Mutating a minibinder against a DUF3108 protein

The target is a DUF3108 domain-containing protein from unclassified Acidobacteriota.

Target sequence: MKPLSRIVITIVVLNFYAHAAPKPHVISLGRWTTVSLGAPDGVSNPLQLKVRPLYVDGKTKEFTTGAAHDVTERTFAVQRIYRINDSLPQQTGPTQWQWQRGGWVLVDRLTGKVQPISLAEFDPDYSAVNWFRDYAAYCGVSDDGGKLFAIIMQIGRRKPLLKKAAGDSTDSQAACVPPVWERNPVRVTFAPNPGQKLTFSVKSHAIDAITQDESEGGE

Starting binder: DEKRKLYKLAKAVVRKYAKEGYYAFPGPRIMKDLDGKLFIRVKLRNVDTDKDVLADVDLDGNVTTKYQE

Predicted complex (target, then binder):
Amino acid sequence: MKPLSRIVITIVVLNFYAHAAPKPHVISLGRWTTVSLGAPDGVSNPLQLKVRPLYVDGKTKEFTTGAAHDVTERTFAVQRIYRINDSLPQQTGPTQWQWQRGGWVLVDRLTGKVQPISLAEFDPDYSAVNWFRDYAAYCGVSDDGGKLFAIIMQIGRRKPLLKKAAGDSTDSQAACVPPVWERNPVRVTFAPNPGQKLTFSVKSHAIDAITQDESEGGE
Amino acid sequence: DEKRKLYKLAKAVVRKYAKEGYYAFPGPRIMKDLDGKLFIRVKLRNVDTDKDVLADVDLDGNVTTKYQE
């Protein structure tokens, strides 16, 4: 056994005592700007969407859309939006920028860290997330684009708490409306397709028991 | 059917780039090139450098990349 291991442990402990407390980071959301997304059918007016920058210590870290959701006093979730270069391969000329919805990011106000939230089967054009505490509820689309799901994710978990099949996707698949959370008892209702409702009860966050309520016909 | 193949090919490319420290943005885009042939475009970001890469994957599995500022 080498005496070097005792020296390393001592140095680490002393270094912790010598460090000053870290300064909190400055996190802010900037001003709204209206941007246009293309109409997928080519006949409708372009979709208008408001975007704002997420600043970390005065620098733009991301562009965001929609309301921020406080997960804790320290952390919040917000949906990313970004520009993508739409120029075709081998095409010359000016870059053709297009705005697109992205996934969700978790922002830590203490560390200034901005990290993607793991959302299984998330599709930015189909999935609309609605939050309850650290639960994200949304409709999902399989990796091959063919299957639809009702999904509940919890921040910090790799696997969904719920991933219920909701049928096949179509070429003209309409975006899922945001799931609706209710309290007393805690329930969430998904509407993956017109006339389809799936309701699930959430028993306790300490016991993540999710049961499906009886499905009702279309409303 | 061709769209399903492109999604599978994109998933394989994303796994390859994940070994090099990239993550993929959701919502890969199916597009047509100048010859009318389908391909899928995936946006990737390196977790260490924050550099963005666009990966275009055709039906033969060929991958063409370009950086995005």

Nothing here was measured: every structure and every effect on binding is a computed prediction.

The first variant is F39->Y, at a binder strand position that rests against the target's L88 and P89. The mutation is predicted to weaken binding sharply. No reliable bound arrangement emerges, perhaps because the added hydroxyl is awkward against these nonpolar residues. The starting design remains the parent.

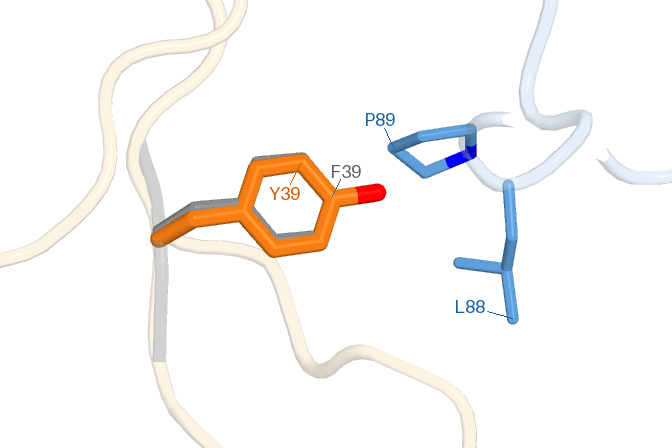
F39->Y laid onto the parent's pose near target L88 and P89, with the old side chain gray, the new one orange and target residues blue, as in all close-ups. Each close-up shows one of several predicted models, with close polar atoms joined by dashes; a bond that most other predictions lack is treated as absent in the text.

Next come K11->A and P26->A. The binder's helical K11 forms a salt bridge with target D143, and its loop residue P26 nestles against target G103, F122 and P124. In the model, the pair appears to impair binding severely and is dropped. The binder finds no convincing placement; the lost charge, the lost proline ring or both could be responsible.

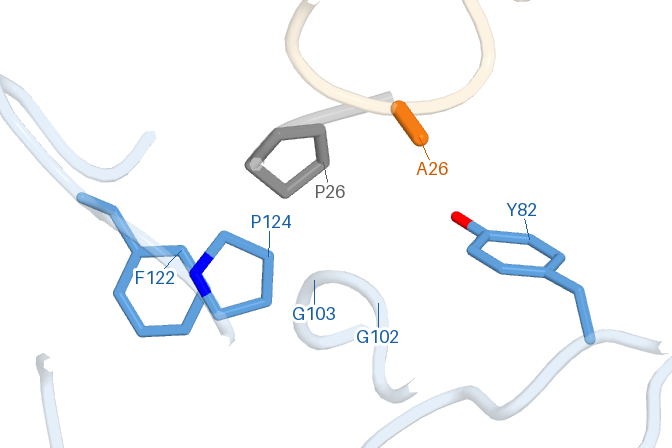
P26->A beside target Y82, G102, G103, F122 and P124.

R29->F replaces a strand arginine that pairs with target D86 and lies against Q100. It makes the binder a much poorer predicted partner, so the parent stands. The docking becomes uncertain, plausibly because phenylalanine offers nothing to an acidic, polar patch.

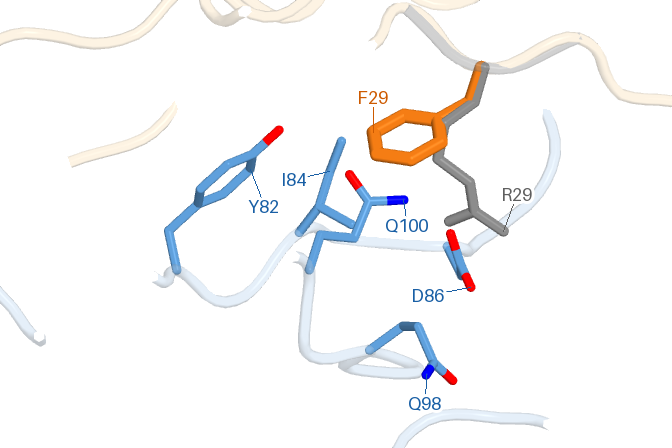
R29->F laid onto the parent's pose near target Y82, I84, D86 and Q100.

On the same strand, M31->K changes a residue that only grazes target D86 and L88. This variant's predicted engagement with the target intensifies, and it becomes the parent. K31 takes over the salt bridge to D86, while the binder's R29 turns to target D125, P40 and the backbone of G38. The likely benefit is that both aspartates now have a positive partner.

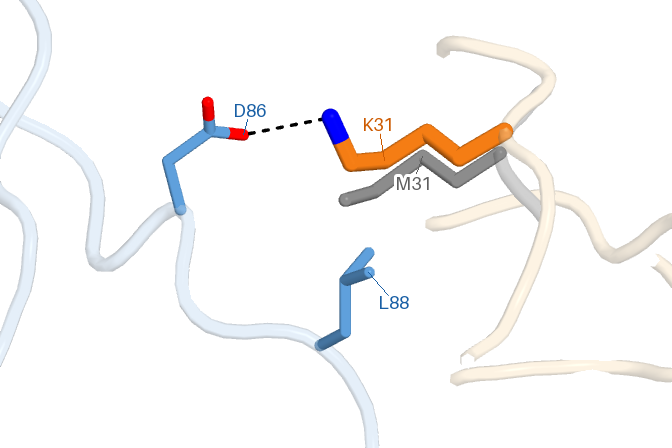
M31->K beside target D86 and L88.

K32->R comes with R45->K. The binder's K32 just brushes target L88, while R45 bridges to target E62 near the like-charged R80. Applied together, they are predicted to be highly detrimental, and neither is kept. No dependable complex is modelled, although both mutations preserve charge. The contacts do not explain so large a loss.

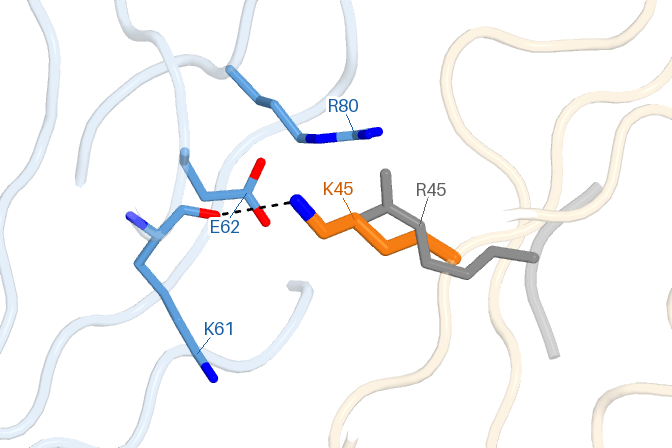
R45->K near target K61, E62 and R80.

The next variant combines Y7->K, on the helix facing target D143, D144 and G145, with K43->M, on a strand over target Y82. Relative to the parent, predicted binding improves, and both mutations carry forward. K7 touches only D144, while M43 reaches both Y82 and I84. Lysine may suit the acidic loop and methionine the hydrophobic patch, but their contributions cannot be separated.

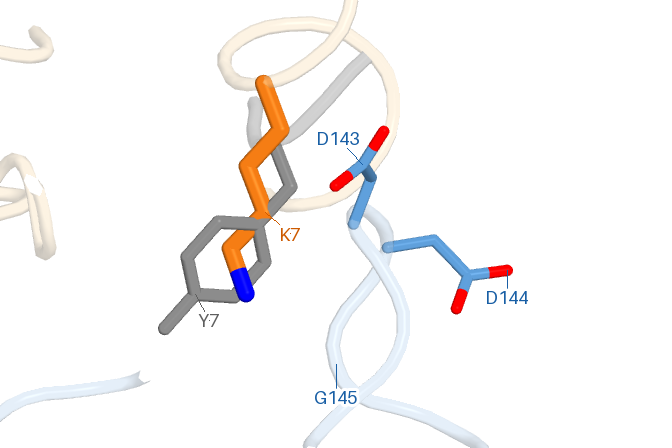
Y7->K beside target D143, D144 and G145.

Y23->L and R29->K follow. The binder's Y23 hydrogen bonds to target R80 and leans on P116, and R29 holds target Q100 and D125. The combination weakens predicted binding and is set aside. K29 keeps both partners, whereas L23 has no consistent contact. That points toward the missing tyrosine without clearing the lysine.

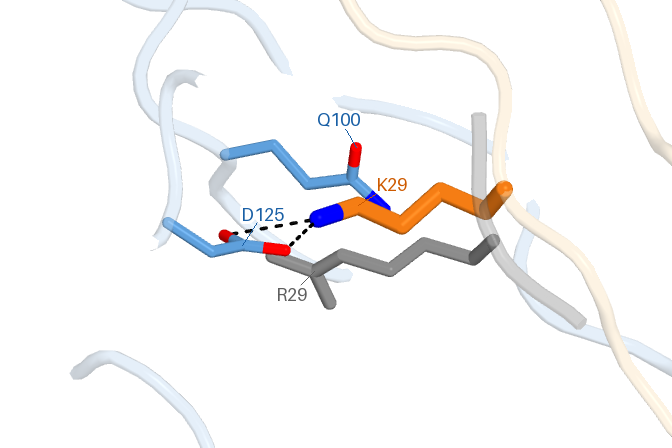
R29->K with target Q100 and D125.

L34->F alters a binder loop residue lying against target L88, Q90 and Q91. It appears to have little effect on modelled binding, and the parent is retained. F34 still meets L88 and Q91, while the binder's R4 and K7 lose their hold on target D144. There seems to be room for a ring here, but no net reward.

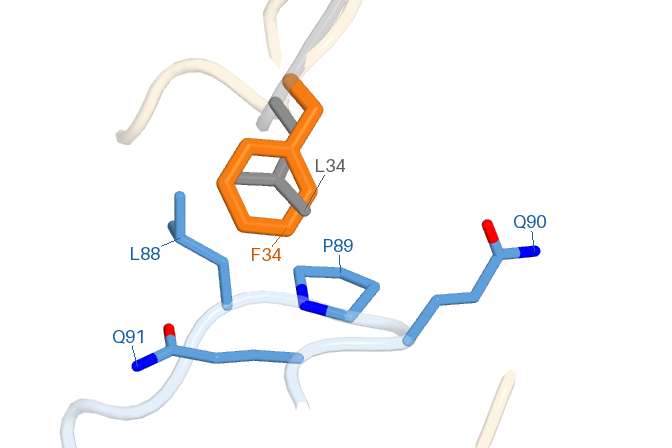
L34->F beside target L88, P89, Q90 and Q91.

R41->P is paired with K66->E. The binder's R41 hydrogen bonds to the target backbone at N85 and S87, which K66 only skims. These mutations make the design bind far worse in the prediction and are discarded. No clear binding mode remains. Proline cannot supply arginine's hydrogen bonds and may distort the strand, while glutamate may be unwelcome near target D86.

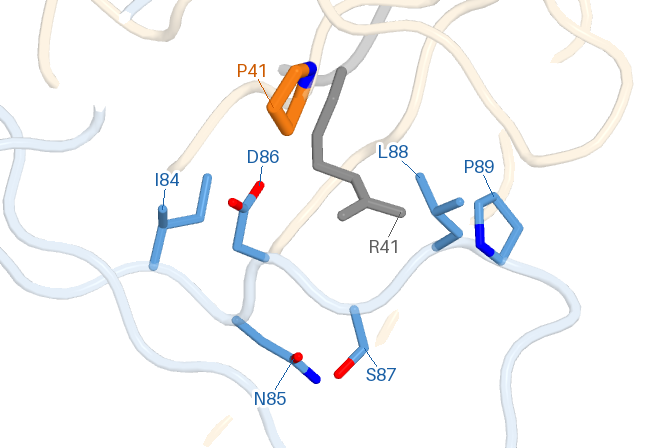
R41->P along the target stretch from I84 to P89.

P26->Y revisits the proline seated against target G103, F122 and P124. The variant's predicted engagement fades steeply, leaving the parent in place. Y26 lies against target I84 and Q100 instead, and the binder's R29 loses Q100 and D125. Tyrosine probably cannot fit the proline's niche. Alongside the earlier alanine variant, this suggests that proline's particular shape matters.

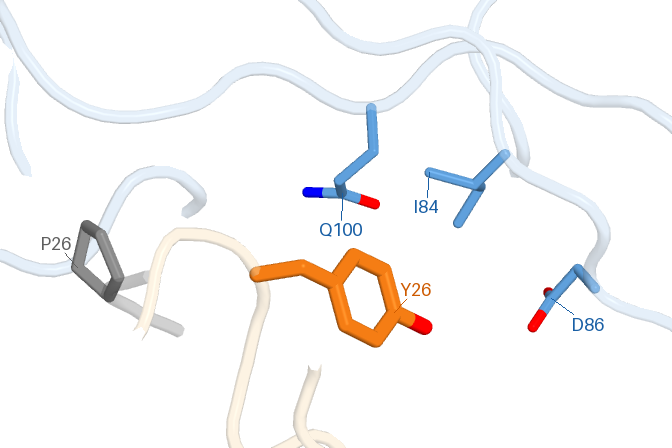
P26->Y near target I84, D86 and Q100, with the old binder laid onto the new pose.

P28->A and Q68->N both fall in binder loops. P28 has no lasting target contact, while Q68 hydrogen bonds to the target backbone at R83 and N85 and touches I84 and W97. The pair is predicted to be beneficial, giving a new parent. A28 stays out of contact, N68 keeps glutamine's partners, and the binder's E69 gains a backbone hydrogen bond to N85. The shorter amide may draw the tail closer, though alanine could also help by relaxing its loop.

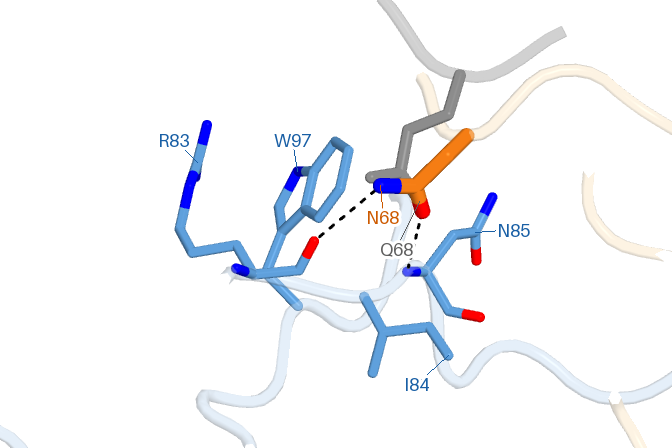
Q68->N with target R83, I84, N85 and W97.

K7->F is tried with G27->I. The binder's K7 touches target D144, and G27 lightly skirts target Q100 and D123 through D125. Against the parent, computed binding deteriorates greatly, and both are dropped. F7 still meets D144, but I27 makes no stable contact. Branched isoleucine may disturb a loop shaped around glycine, and losing a positive charge at position 7 may add to the cost.

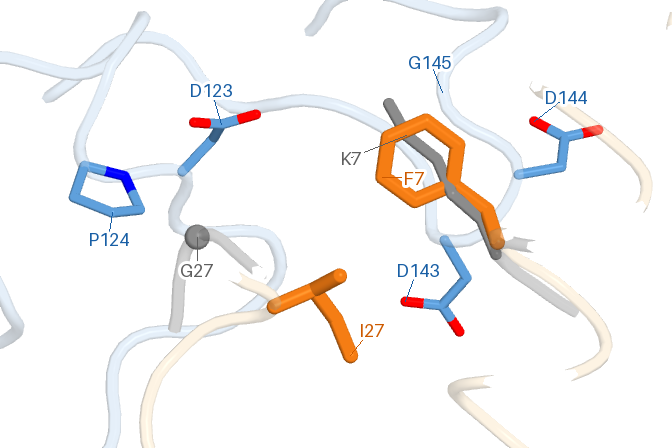
K7->F and G27->I with target D123, P124, D143, D144 and G145.

R45->W replaces the arginine bridging to target E62. It weakens predicted binding and is not adopted. W45 spreads across target E62, V105, V114 and P116, but the salt bridge goes, as do the hydrogen bonds from binder Y23 to target R80 and from binder K66 to target S87. The new packing apparently fails to repay those losses.

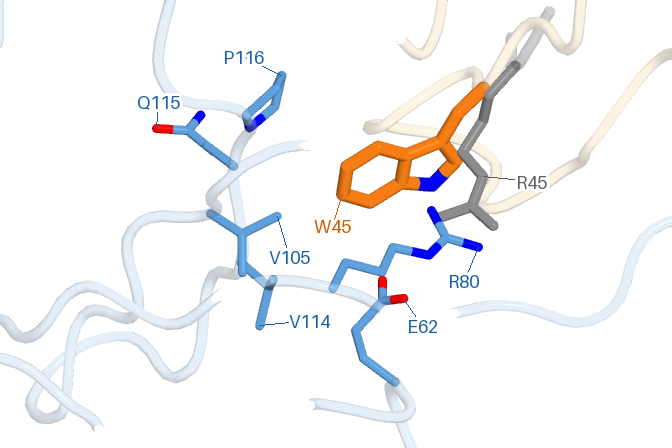
R45->W among target E62, R80, V105, V114 and P116.

In the F25->L and K66->L variant, the outgoing phenylalanine covers target R80 and Y82, and the lysine hydrogen bonds to the backbone of target S87. The pair appears to impair modelled binding, so the parent stays. L25 keeps only Y82, L66 settles against target N85, and the binder's Y23 loses its hydrogen bond to R80. Either the flat ring or the lysine's hydrogen bond could be what is missed.

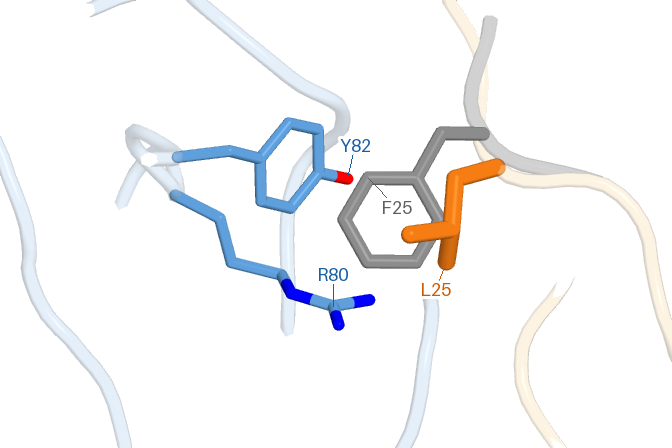
F25->L beside target R80 and Y82.

D50->E accompanies N68->L. The binder's D50 pairs with target K61, and N68 grips the target backbone at R83 and N85. Together they make the design bind worse in the prediction, and neither is kept. E50 preserves the salt bridge, but L68 drifts out of contact, and binder K66 and E69 lose their hydrogen bonds to the target. Losing the amide is the likelier cause, since leucine's side chain cannot hydrogen bond.

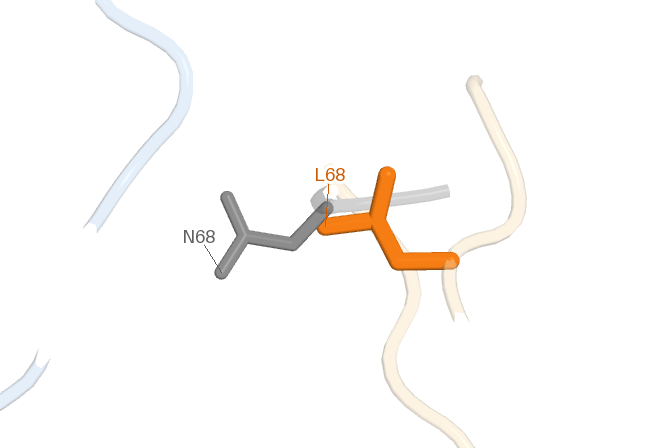
N68->L with the old binder laid onto the new pose and no target residue close enough to draw.

The best design overall carries Y7->K, P28->A, M31->K, K43->M and Q68->N. It is predicted to bind far better than the starting binder, with a confidently modelled interface.

Final binder: DEKRKLKKLAKAVVRKYAKEGYYAFPGARIKKDLDGKLFIRVMLRNVDTDKDVLADVDLDGNVTTKYNE

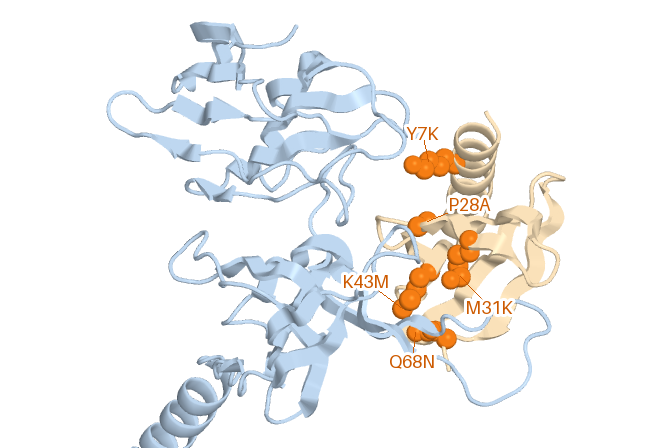
The final complex, with the target pale blue, the binder pale orange and side chains that differ from the start shown as orange spheres.

The predictions favor a binder that meets this target's aspartates with positive charge: K31 at D86, R29 at D125, and K7 and K11 by the loop holding D143 and D144. They also favor keeping binder R45 opposite target E62. Nonpolar contacts seem to need the right shape, with binder F39 on target L88 and P89, P26 against target F122 and P124, and M43 over target Y82 and I84. Near target R80, the better designs retain the aromatic Y23 and F25. The target backbone from R83 to S87 calls for hydrogen bonding side chains, supplied by binder R41, K66 and a small amide at position 68.

The predictions disfavor tyrosine at binder position 26 or 39 and aromatic replacements for R29 or R45. With less certainty, since these changes came in pairs, they also argue against bulk at G27, proline at position 41 and leucine in place of the binder's hydrogen bonding residues.